Designing an antibody Fv against SepF

The target was the cell division protein SepF from Gloeothece: MRATQSELSVFYLSHLEEVTEVIDILRERQTVIVNLEQLNLAKTQRVIDWISGCTQAIDGQIIWLGERSFMFAPCTVKVIADESKRSYISPRVKVS

The starting antibody Fv, numbered sequentially along each chain, was: VH: QVQLVQSGAEVKKPGASVKVSCKASGYTFTRYIMHWVRQAPGQGLEWMGETLPNLDLTTYNEKFKGKATMTRDTSTSTAYMELSSLRSEDTAVYYCTIRSYLYGDVHYWGQGTLVTVSS VL: DIVMTQTPLSLSVTPGQPASISCRSSQSLDDSDDDNSLEWYLQKPGQSPKLLIYKVSNLQSGVPDRFSGSGSGTDFTLKISRVEAEDVGVYYCFQSINSVNTFGQGTKLEIK

A model of the two together, with the target as the first chain:
């Protein structure tokens, strides 16, 4: 049993197959940050839709950190952000 | 009946700026990546950058960082490219173009906008 | 950035004869996520470019079947089985595998 319940994983995705590992972490109700700057914009959209759909399925949170970085957090994590800069925070993004 | 209609030709003096528009119709603007391509007189095509209109994300060709600024207005389905600190070497035809692979090949080009920079 | 090198840069062909244009990338365009993002464009005199071939070998709607594309890795080829007068123009290859996209230098096709 791992005593640490506060793990944060950070991924710099270069291939779409890496998304399955991100999703496994989300299924375990852990927070993940994903950077997509190495992907073209078409793949960026595909990854965002893919992970967002999975995040919504567990009633999780999707936070755009700006640029190419996104945070995906389970509903059990309280996300606190500066309200004056919340224009990029989205409660959910649906995936087909 | 997808259309990309660009703003008209511009003549500018060195040091000025210009903003080229590309108005889209016949498709859902936020679902397709917009690209900008330039072609200097007698030269080949040069990719300048792309914009994902849904999130207003842009990837620039390094050559054009600081020179070009690509933006969009989703309420009017219009993409923009602004060129700053114009020099004579910026004289070119500028194209907007879209493409998609999802449901067959959707690929359309604007008619091009000639920007001429002269004293 | 991925450099796309076309050969030849200029091609003069007798009508009815075949033509072949090579495009070489500085890095492999093989992509485990998708088909290769290699395209061919034709720009006829005075016109905007038009897509001929996408994903290496798929003909765009309305493109005659005398055009074909092939290749993988770093080497790609556009072939015209019988050149016609309407095929005059400049041909470009284009890659979009990573975050920065690149055109080849272009190959001007003329009728002898």
């Amino acid at each position: 049993m791992r005593a640490t319940q506060s793990e944060l994983s950070v991924f710099y995705l270069s291939h779409l197959e890496e998304v399955t590992e991100v999703i496994d972490i989300l299924r375990e109700r852990q927070t993940v940050i994903v950077n997509l700057e190495q992907l073209n914009l078409a793949k960026t959209q595909r990854v965002i839709d893919w992970i967002s759909g999975c995040t919504q399925a567990i009633d999780g949170q999707i936070i755009w950190l700006g640029e190419r970085s996104f945070m995906f957090a389970p509903c059990t994590v309280k996300v606190i952000a500066d309200e004056s800069k919340r224009s990029y925070i989205s409660p959910r993004v649906k995936v087909s | 009946q997808v259309q990309l209609v660009q703003s008209g030709a511009e003549v500018k003096k060195p040091g000025a700026s210009v903003k080229v528009s590309c108005k889209a119709s016949g498709y859902t603007f936020t679902r397709y990546i917009m690209h900008w391509v330039r072609q200097a007189p007698g030269q080949g095509l040069e990719w300048m950058g792309e914009t994902l209109p849904n999130l207003d994300l842009t990837t620039y060709n390094e050559k054009f960082k600081g020179k070009a600024t690509m933006t969009r207005d989703t309420s009017t389905s219009t993409a923009y490219m602004e060129l700053s600190s114009l020099r004579s070497e910026d004289t070119a035809v500028y194209y907007c173009t879209i493409r998609s692979y999802l449901y067959g090949d959707v690929h359309y080009w604007g008619q091009g906008t000639l920007v001429t920079v002269s004293s | 950035d991925i450099v796309m090198t076309q050969t030849p840069l200029s091609l003069s062909v007798t009508p009815g004869q075949p033509a072949s244009i090579s495009c070489r990338s500085s890095q492999s365009l093989d992509d485990s996520d998708d088909d290769n993002s290699l395209e061919w464009y034709l720009q006829k005199p005075g016109q905007s470019p038009k897509l001929l071939i996408y994903k290496v070998s798929n003909l765009q709607s309305g493109v005659p079947d005398r055009f074909s594309g092939s290749g993988s890795g770093t080497d790609f080829t556009l072939k015209i089985s019988r050149v016609e007068a309407e095929d005059v123009g400049v041909y470009y290859c284009f890659q979009s595998i990573n975050s920065v996209n690149t055109f080849g230098q272009g190959t001007k096709l003329e009728i002898k």

All structures and changes in binding described here were predicted by a computational model, and none was measured.

Heavy-chain Glu50Asp + Leu52Ile + Leu55Thr + light-chain Asp31Ile was predicted to weaken binding, so the starting design stayed. Heavy-chain Glu50 had hydrogen-bonded to the backbone of target Leu41, the two leucines had covered target Leu41, Gln45 and Trp64, and light-chain Asp31 had formed a salt bridge with target Lys43. The variant could not be placed reliably. A shorter acid and a missing charge may have cost polar contacts, but no single substitution could be blamed.

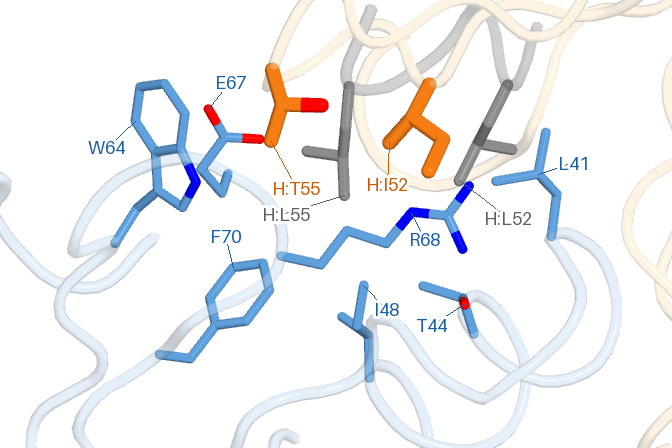
Heavy-chain Leu55Thr and Leu52Ile near target Leu41 and Trp64, with old side chains gray, new ones orange and target residues blue. Each close-up shows one of several predicted models, with close polar atoms joined by dashes; the text goes by what most predictions agree on, which may be fewer bonds.

Heavy-chain Ile33Phe was predicted to bind far worse and was dropped. The isoleucine had rested against target Leu41 and Ala42. No trustworthy structure emerged for the phenylalanine, but since it was the only change, a reasonable inference was that this spot had too little room for a rigid aromatic ring.

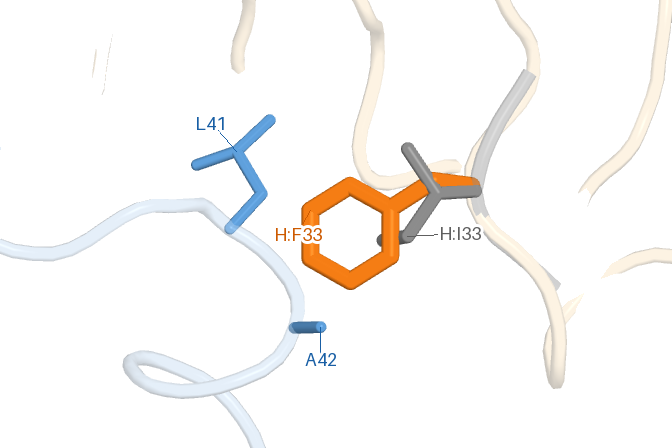
Heavy-chain Ile33Phe laid onto the earlier design's pose, beside target Leu41 and Ala42.

Heavy-chain Glu50Val + light-chain Ile97Ser was predicted to be neutral and was not kept. Valine could not make the glutamate's hydrogen bond and only grazed target Leu41, while light-chain position 97 remained marginal. Other contacts rearranged: heavy-chain Thr59, for example, lost its bond to target Arg68, while heavy-chain Asn54 and Tyr101 reached target Gln45 and Asp49. Gains and losses may have cancelled.

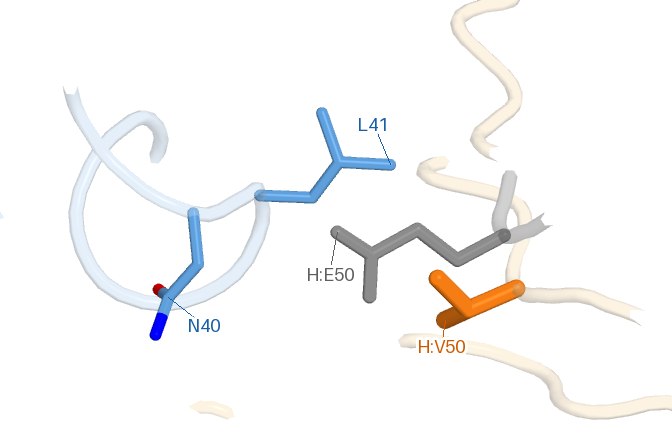
Heavy-chain Glu50Val with target Asn40 and Leu41.

With heavy-chain Leu55Arg + light-chain Asp34Ser, predicted affinity was lower, and the starting design remained the best so far. The leucine had lain against target Trp64, whereas the aspartate had no consistent partner. A long, charged arginine may have suited that contact less well, but the binding geometry was uncertain and the two effects could not be separated.

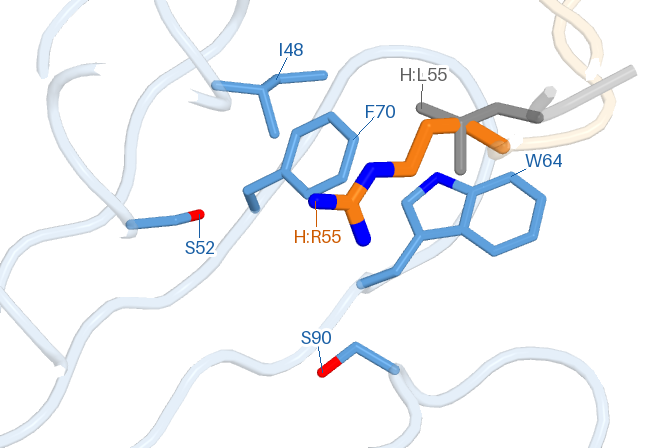
Heavy-chain Leu55Arg near target Ile48, Trp64 and Phe70.

Heavy-chain Ile33Val + Leu52Phe + Thr58Ile + light-chain Ser99Asp was predicted to be strongly deleterious and was discarded. Heavy-chain Ile33 and Leu52 had both touched target Leu41, the Thr58 backbone had bonded to target Arg68, and light-chain Ser99 had skimmed the target loop from Glu37 to Asn40. Without a dependable structure, crowding by phenylalanine and repulsion between aspartate and target Glu37 were only possibilities.

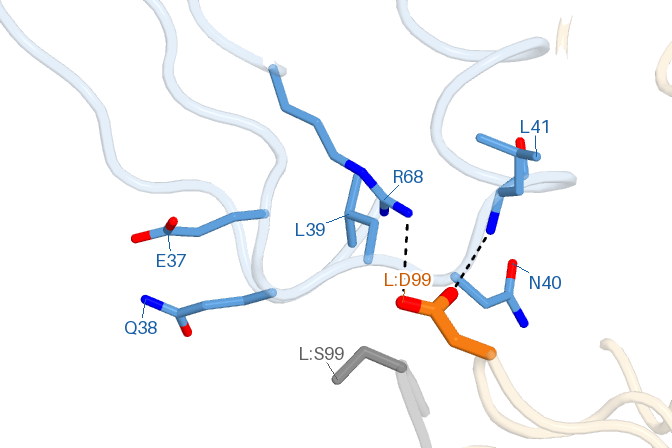
Light-chain Ser99Asp beside target Glu37, Gln38, Leu39 and Asn40.

Light-chain Val100Ile left predicted affinity about the same and was not adopted. Neither side chain made lasting contact with SepF, so the extra carbon presumably had nothing to pack against on the target.

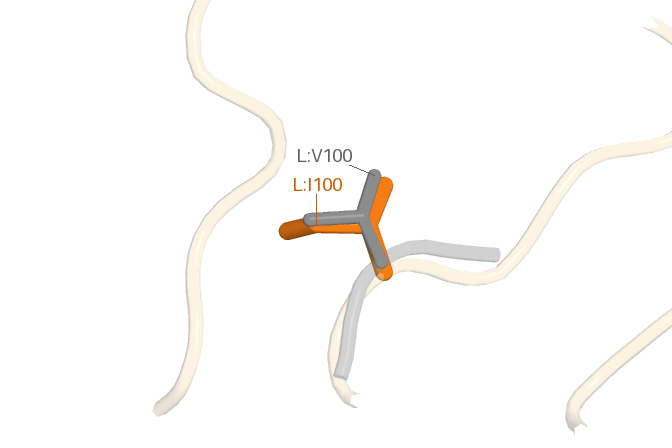
Light-chain Val100Ile, with no target residue close enough to draw.

Heavy-chain Ile33Val + Leu57Phe was predicted to strengthen binding and became the best design so far. Valine preserved the contacts with target Leu41 and Ala42. At position 57, leucine had touched target Trp64 and Arg68, and phenylalanine kept both while extending to Leu41, Thr44 and Phe70. The broader ring probably filled this largely hydrophobic patch better, although neither substitution was tested alone.

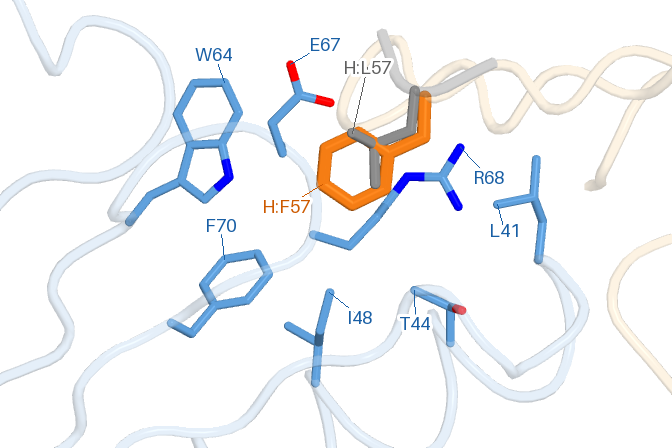
Heavy-chain Leu57Phe among target Leu41, Thr44, Trp64, Arg68 and Phe70.

Adding light-chain Asp33Leu raised predicted affinity, and it too was carried forward. The aspartate had touched target His15, hydrogen-bonded to the Leu16 backbone and formed a salt bridge with Lys43. Leucine gave these up and settled against target Leu16, Glu17 and Trp50. Elsewhere, light-chain Ser99 gained a backbone hydrogen bond with target Gln38, though light-chain Asp31 came near the like charge of target Glu17. Covering nonpolar surface may have been worth more here than polar bonds, which must compete with water.

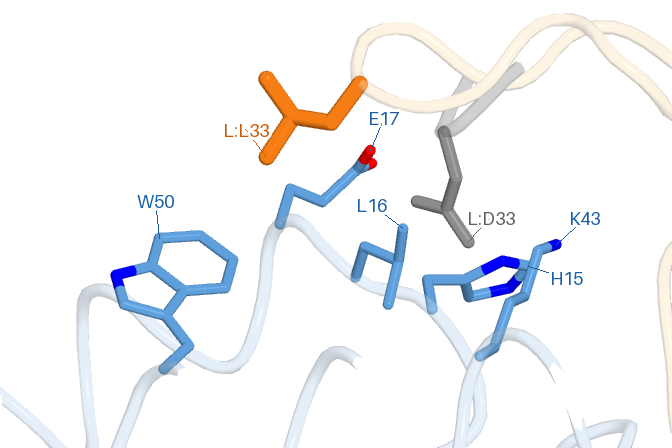
Light-chain Asp33Leu with target His15, Leu16, Glu17, Lys43 and Trp50.

Heavy-chain Phe57Tyr + Thr59Ile was predicted to bind worse than the best design so far and was set aside. Tyrosine kept target Leu41 and Arg68 and reached Glu67, but lost Thr44 and Phe70. Isoleucine traded the threonine's hydrogen bond to target Arg68 for contact with Leu41, and the backbone bond from heavy-chain Thr58 to that arginine also vanished. Either a displaced ring or a looser hold on the arginine could have outweighed the new packing.

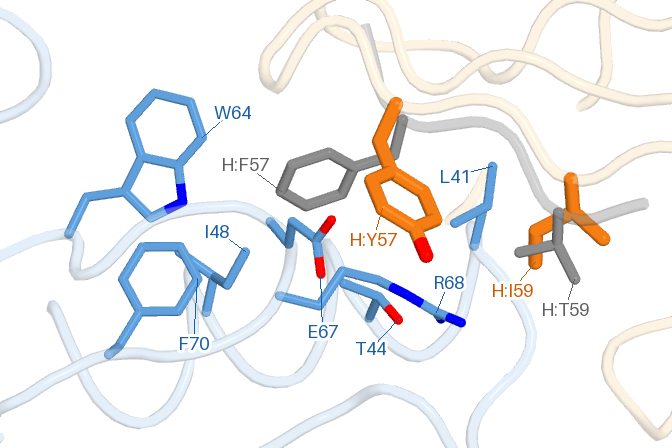
Heavy-chain Phe57Tyr and Thr59Ile near target Leu41, Glu67, Arg68 and Phe70.

Heavy-chain Phe57Tyr + light-chain Leu33Arg was predicted to weaken binding greatly and was rejected. Tyrosine again lost target Thr44 and Phe70, while arginine left target Leu16 and Trp50 and hydrogen-bonded to His15. The Fv shifted, gaining a salt bridge from heavy-chain Arg31 to target Asp49 but losing the hydrogen bonds of heavy-chain Glu50, Thr58 and Thr59. Adding polar groups to both hydrophobic patches may have unseated the interface.

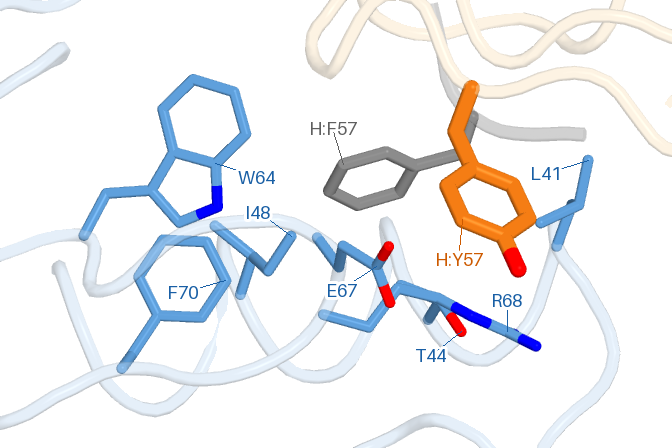
Heavy-chain Phe57Tyr with target Leu41, Thr44, Arg68 and Phe70.

For heavy-chain Val33Gln + Phe57Gly + light-chain Ile97Pro + Asn98Phe, predicted affinity was far lower, and nothing was kept. The complex could not be modelled with confidence, leaving the old contacts as the only clues. Glycine removed the ring from the patch around target Phe70, and glutamine put a polar group where valine had met target Leu41 and Ala42. Proline may have disturbed the backbone bond from light-chain Ile97 to target Lys43, while the asparagine had made only glancing contact.

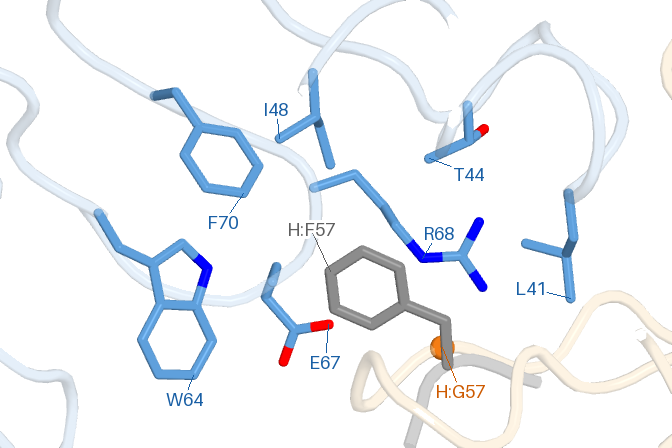
Heavy-chain Phe57Gly laid onto the earlier design's pose, near target Leu41, Trp64 and Phe70.

Heavy-chain Tyr101Phe + light-chain Ser96Tyr was predicted to be neutral, leaving the best design so far unchanged. Phenylalanine met target Ala42 and Gln45 just as tyrosine had, suggesting that the hydroxyl was dispensable. Light-chain position 96 bonded to target Asn40 through its backbone, and that bond survived the larger side chain.

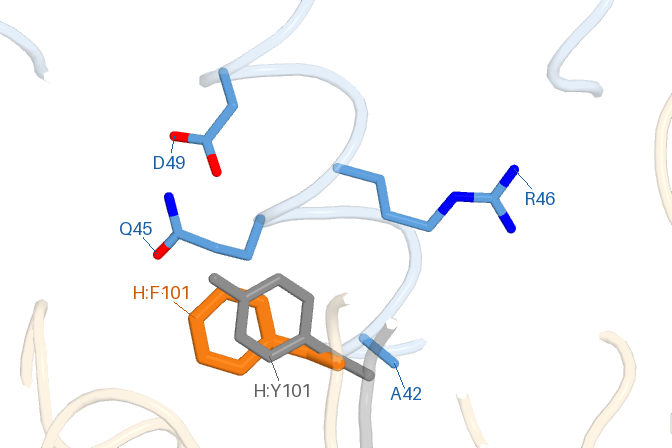
Heavy-chain Tyr101Phe beside target Ala42, Gln45, Arg46 and Asp49.

Light-chain Ser32Pro + Asn58Ser + Ile97Tyr + Ser99Ala was predicted to be beneficial and became the best design so far. Proline replaced a hydrogen bond to target Glu17 with packing, and light-chain Asp31 no longer sat close to that acid. Tyrosine kept the backbone bond to target Lys43 and added both packing and a hydrogen bond with His15. Alanine retained the contacts with target Gln38, and position 58 stayed off the interface. The histidine contact and reduced repulsion were plausible causes, but no variant isolated them.

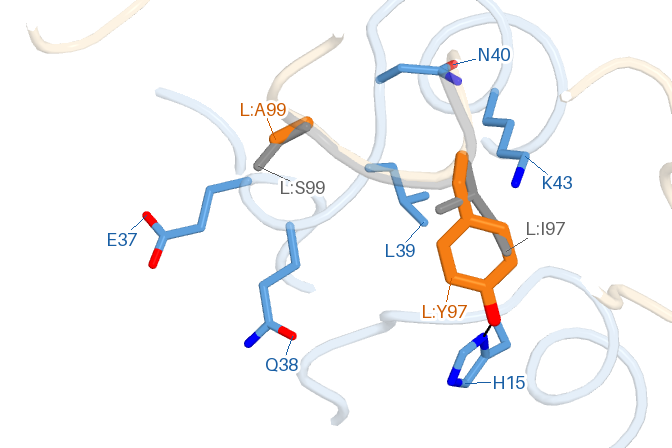
Light-chain Ser99Ala and Ile97Tyr with target His15, Gln38, Asn40 and Lys43.

Heavy-chain Thr58Val was predicted to bind about equally well and was not retained. Both residues hydrogen-bonded to target Arg68 through the backbone, which probably explained why exchanging a side-chain hydroxyl for a methyl group mattered little.

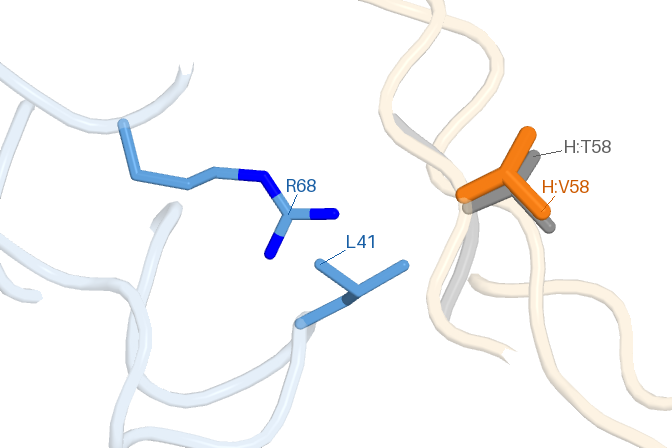
Heavy-chain Thr58Val near target Leu41 and Arg68.

Heavy-chain Leu102Gln + His107Asn made no appreciable difference to predicted affinity and was left out. Both positions lay in CDR-H3, a loop often central to antibody binding, but neither engaged SepF consistently before or after substitution.

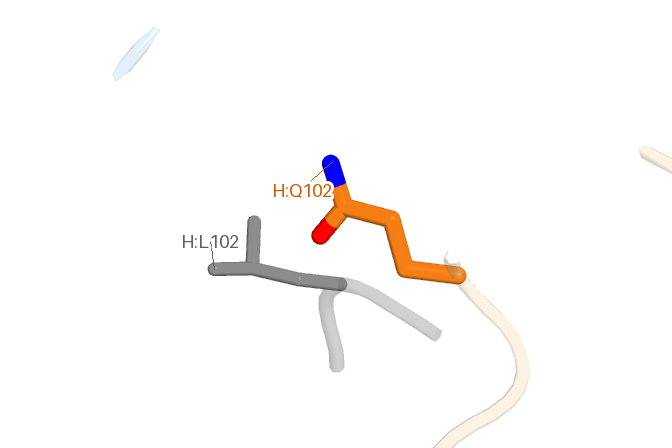
Heavy-chain Leu102Gln, with no target residue near enough to show.

Heavy-chain Glu50Met + Thr59Gly + light-chain Ser96Leu + Asn98Gly was predicted to bind far worse and was discarded. The heavy-chain substitutions removed side chains that had hydrogen-bonded to target Leu41 and Arg68. Light-chain Ser96 had bonded to target Asn40 through its backbone, and Asn98 had brushed the same loop. No reliable arrangement was found, so lost bonds and added flexibility from the glycines remained tentative explanations.

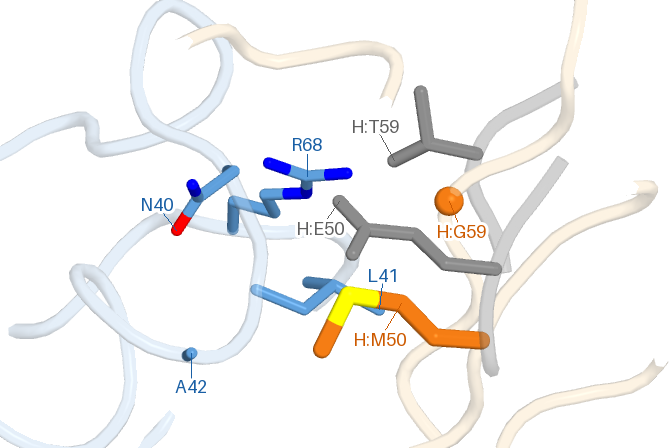
Heavy-chain Glu50Met and Thr59Gly near target Asn40, Leu41, Ala42 and Arg68.

The best design overall carried heavy-chain Ile33Val + Leu57Phe and light-chain Ser32Pro + Asp33Leu + Asn58Ser + Ile97Tyr + Ser99Ala. It was predicted to bind far better than the start, with moderate confidence in its modelled interface.

Its sequence was: VH: QVQLVQSGAEVKKPGASVKVSCKASGYTFTRYVMHWVRQAPGQGLEWMGETLPNLDFTTYNEKFKGKATMTRDTSTSTAYMELSSLRSEDTAVYYCTIRSYLYGDVHYWGQGTLVTVSS VL: DIVMTQTPLSLSVTPGQPASISCRSSQSLDDPLDDNSLEWYLQKPGQSPKLLIYKVSSLQSGVPDRFSGSGSGTDFTLKISRVEAEDVGVYYCFQSYNAVNTFGQGTKLEIK

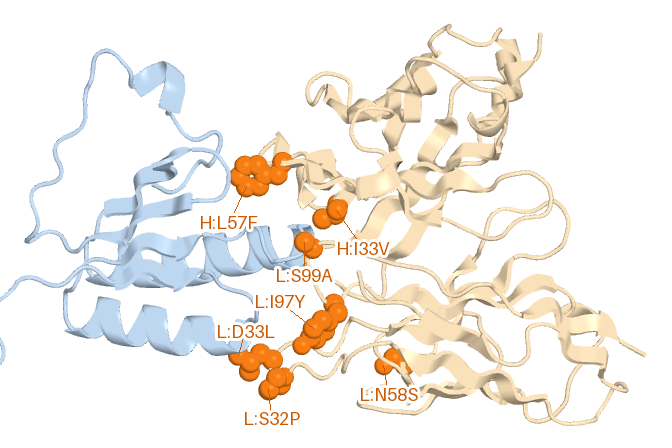
The whole final complex, with SepF pale blue, the Fv pale orange and side chains that differ from the start as orange spheres.

The predictions favored a binder that covered two largely hydrophobic patches on SepF. Around target Leu41, Trp64 and Phe70, they favored phenylalanine at heavy-chain 57, with valine or isoleucine at heavy-chain 33 against target Leu41 and Ala42. Heavy-chain Leu52 and an aromatic ring at heavy-chain 101 extended this packing to target Gln45. At target Leu16 and Trp50, they favored leucine at light-chain 33, the one gain traced to a single substitution. Nearby, light-chain Tyr97 against target His15 and light-chain Pro32 against target Glu17 were favored as part of a group.

The preferred design also kept polar partners around these patches: heavy-chain Glu50 for the target Leu41 backbone, although one variant lost it without predicted cost, heavy-chain Thr59 for target Arg68, and light-chain Asp31 and Asp34 for target Lys43. Heavy-chain 58 and light-chain 96 and 99 bonded through their backbones and tolerated some side-chain changes. The predictions argued against phenylalanine at heavy-chain 33 and charge at light-chain 33 and, less certainly because the substitutions came in combinations, against tyrosine or glycine at heavy-chain 57 and replacing heavy-chain Thr59.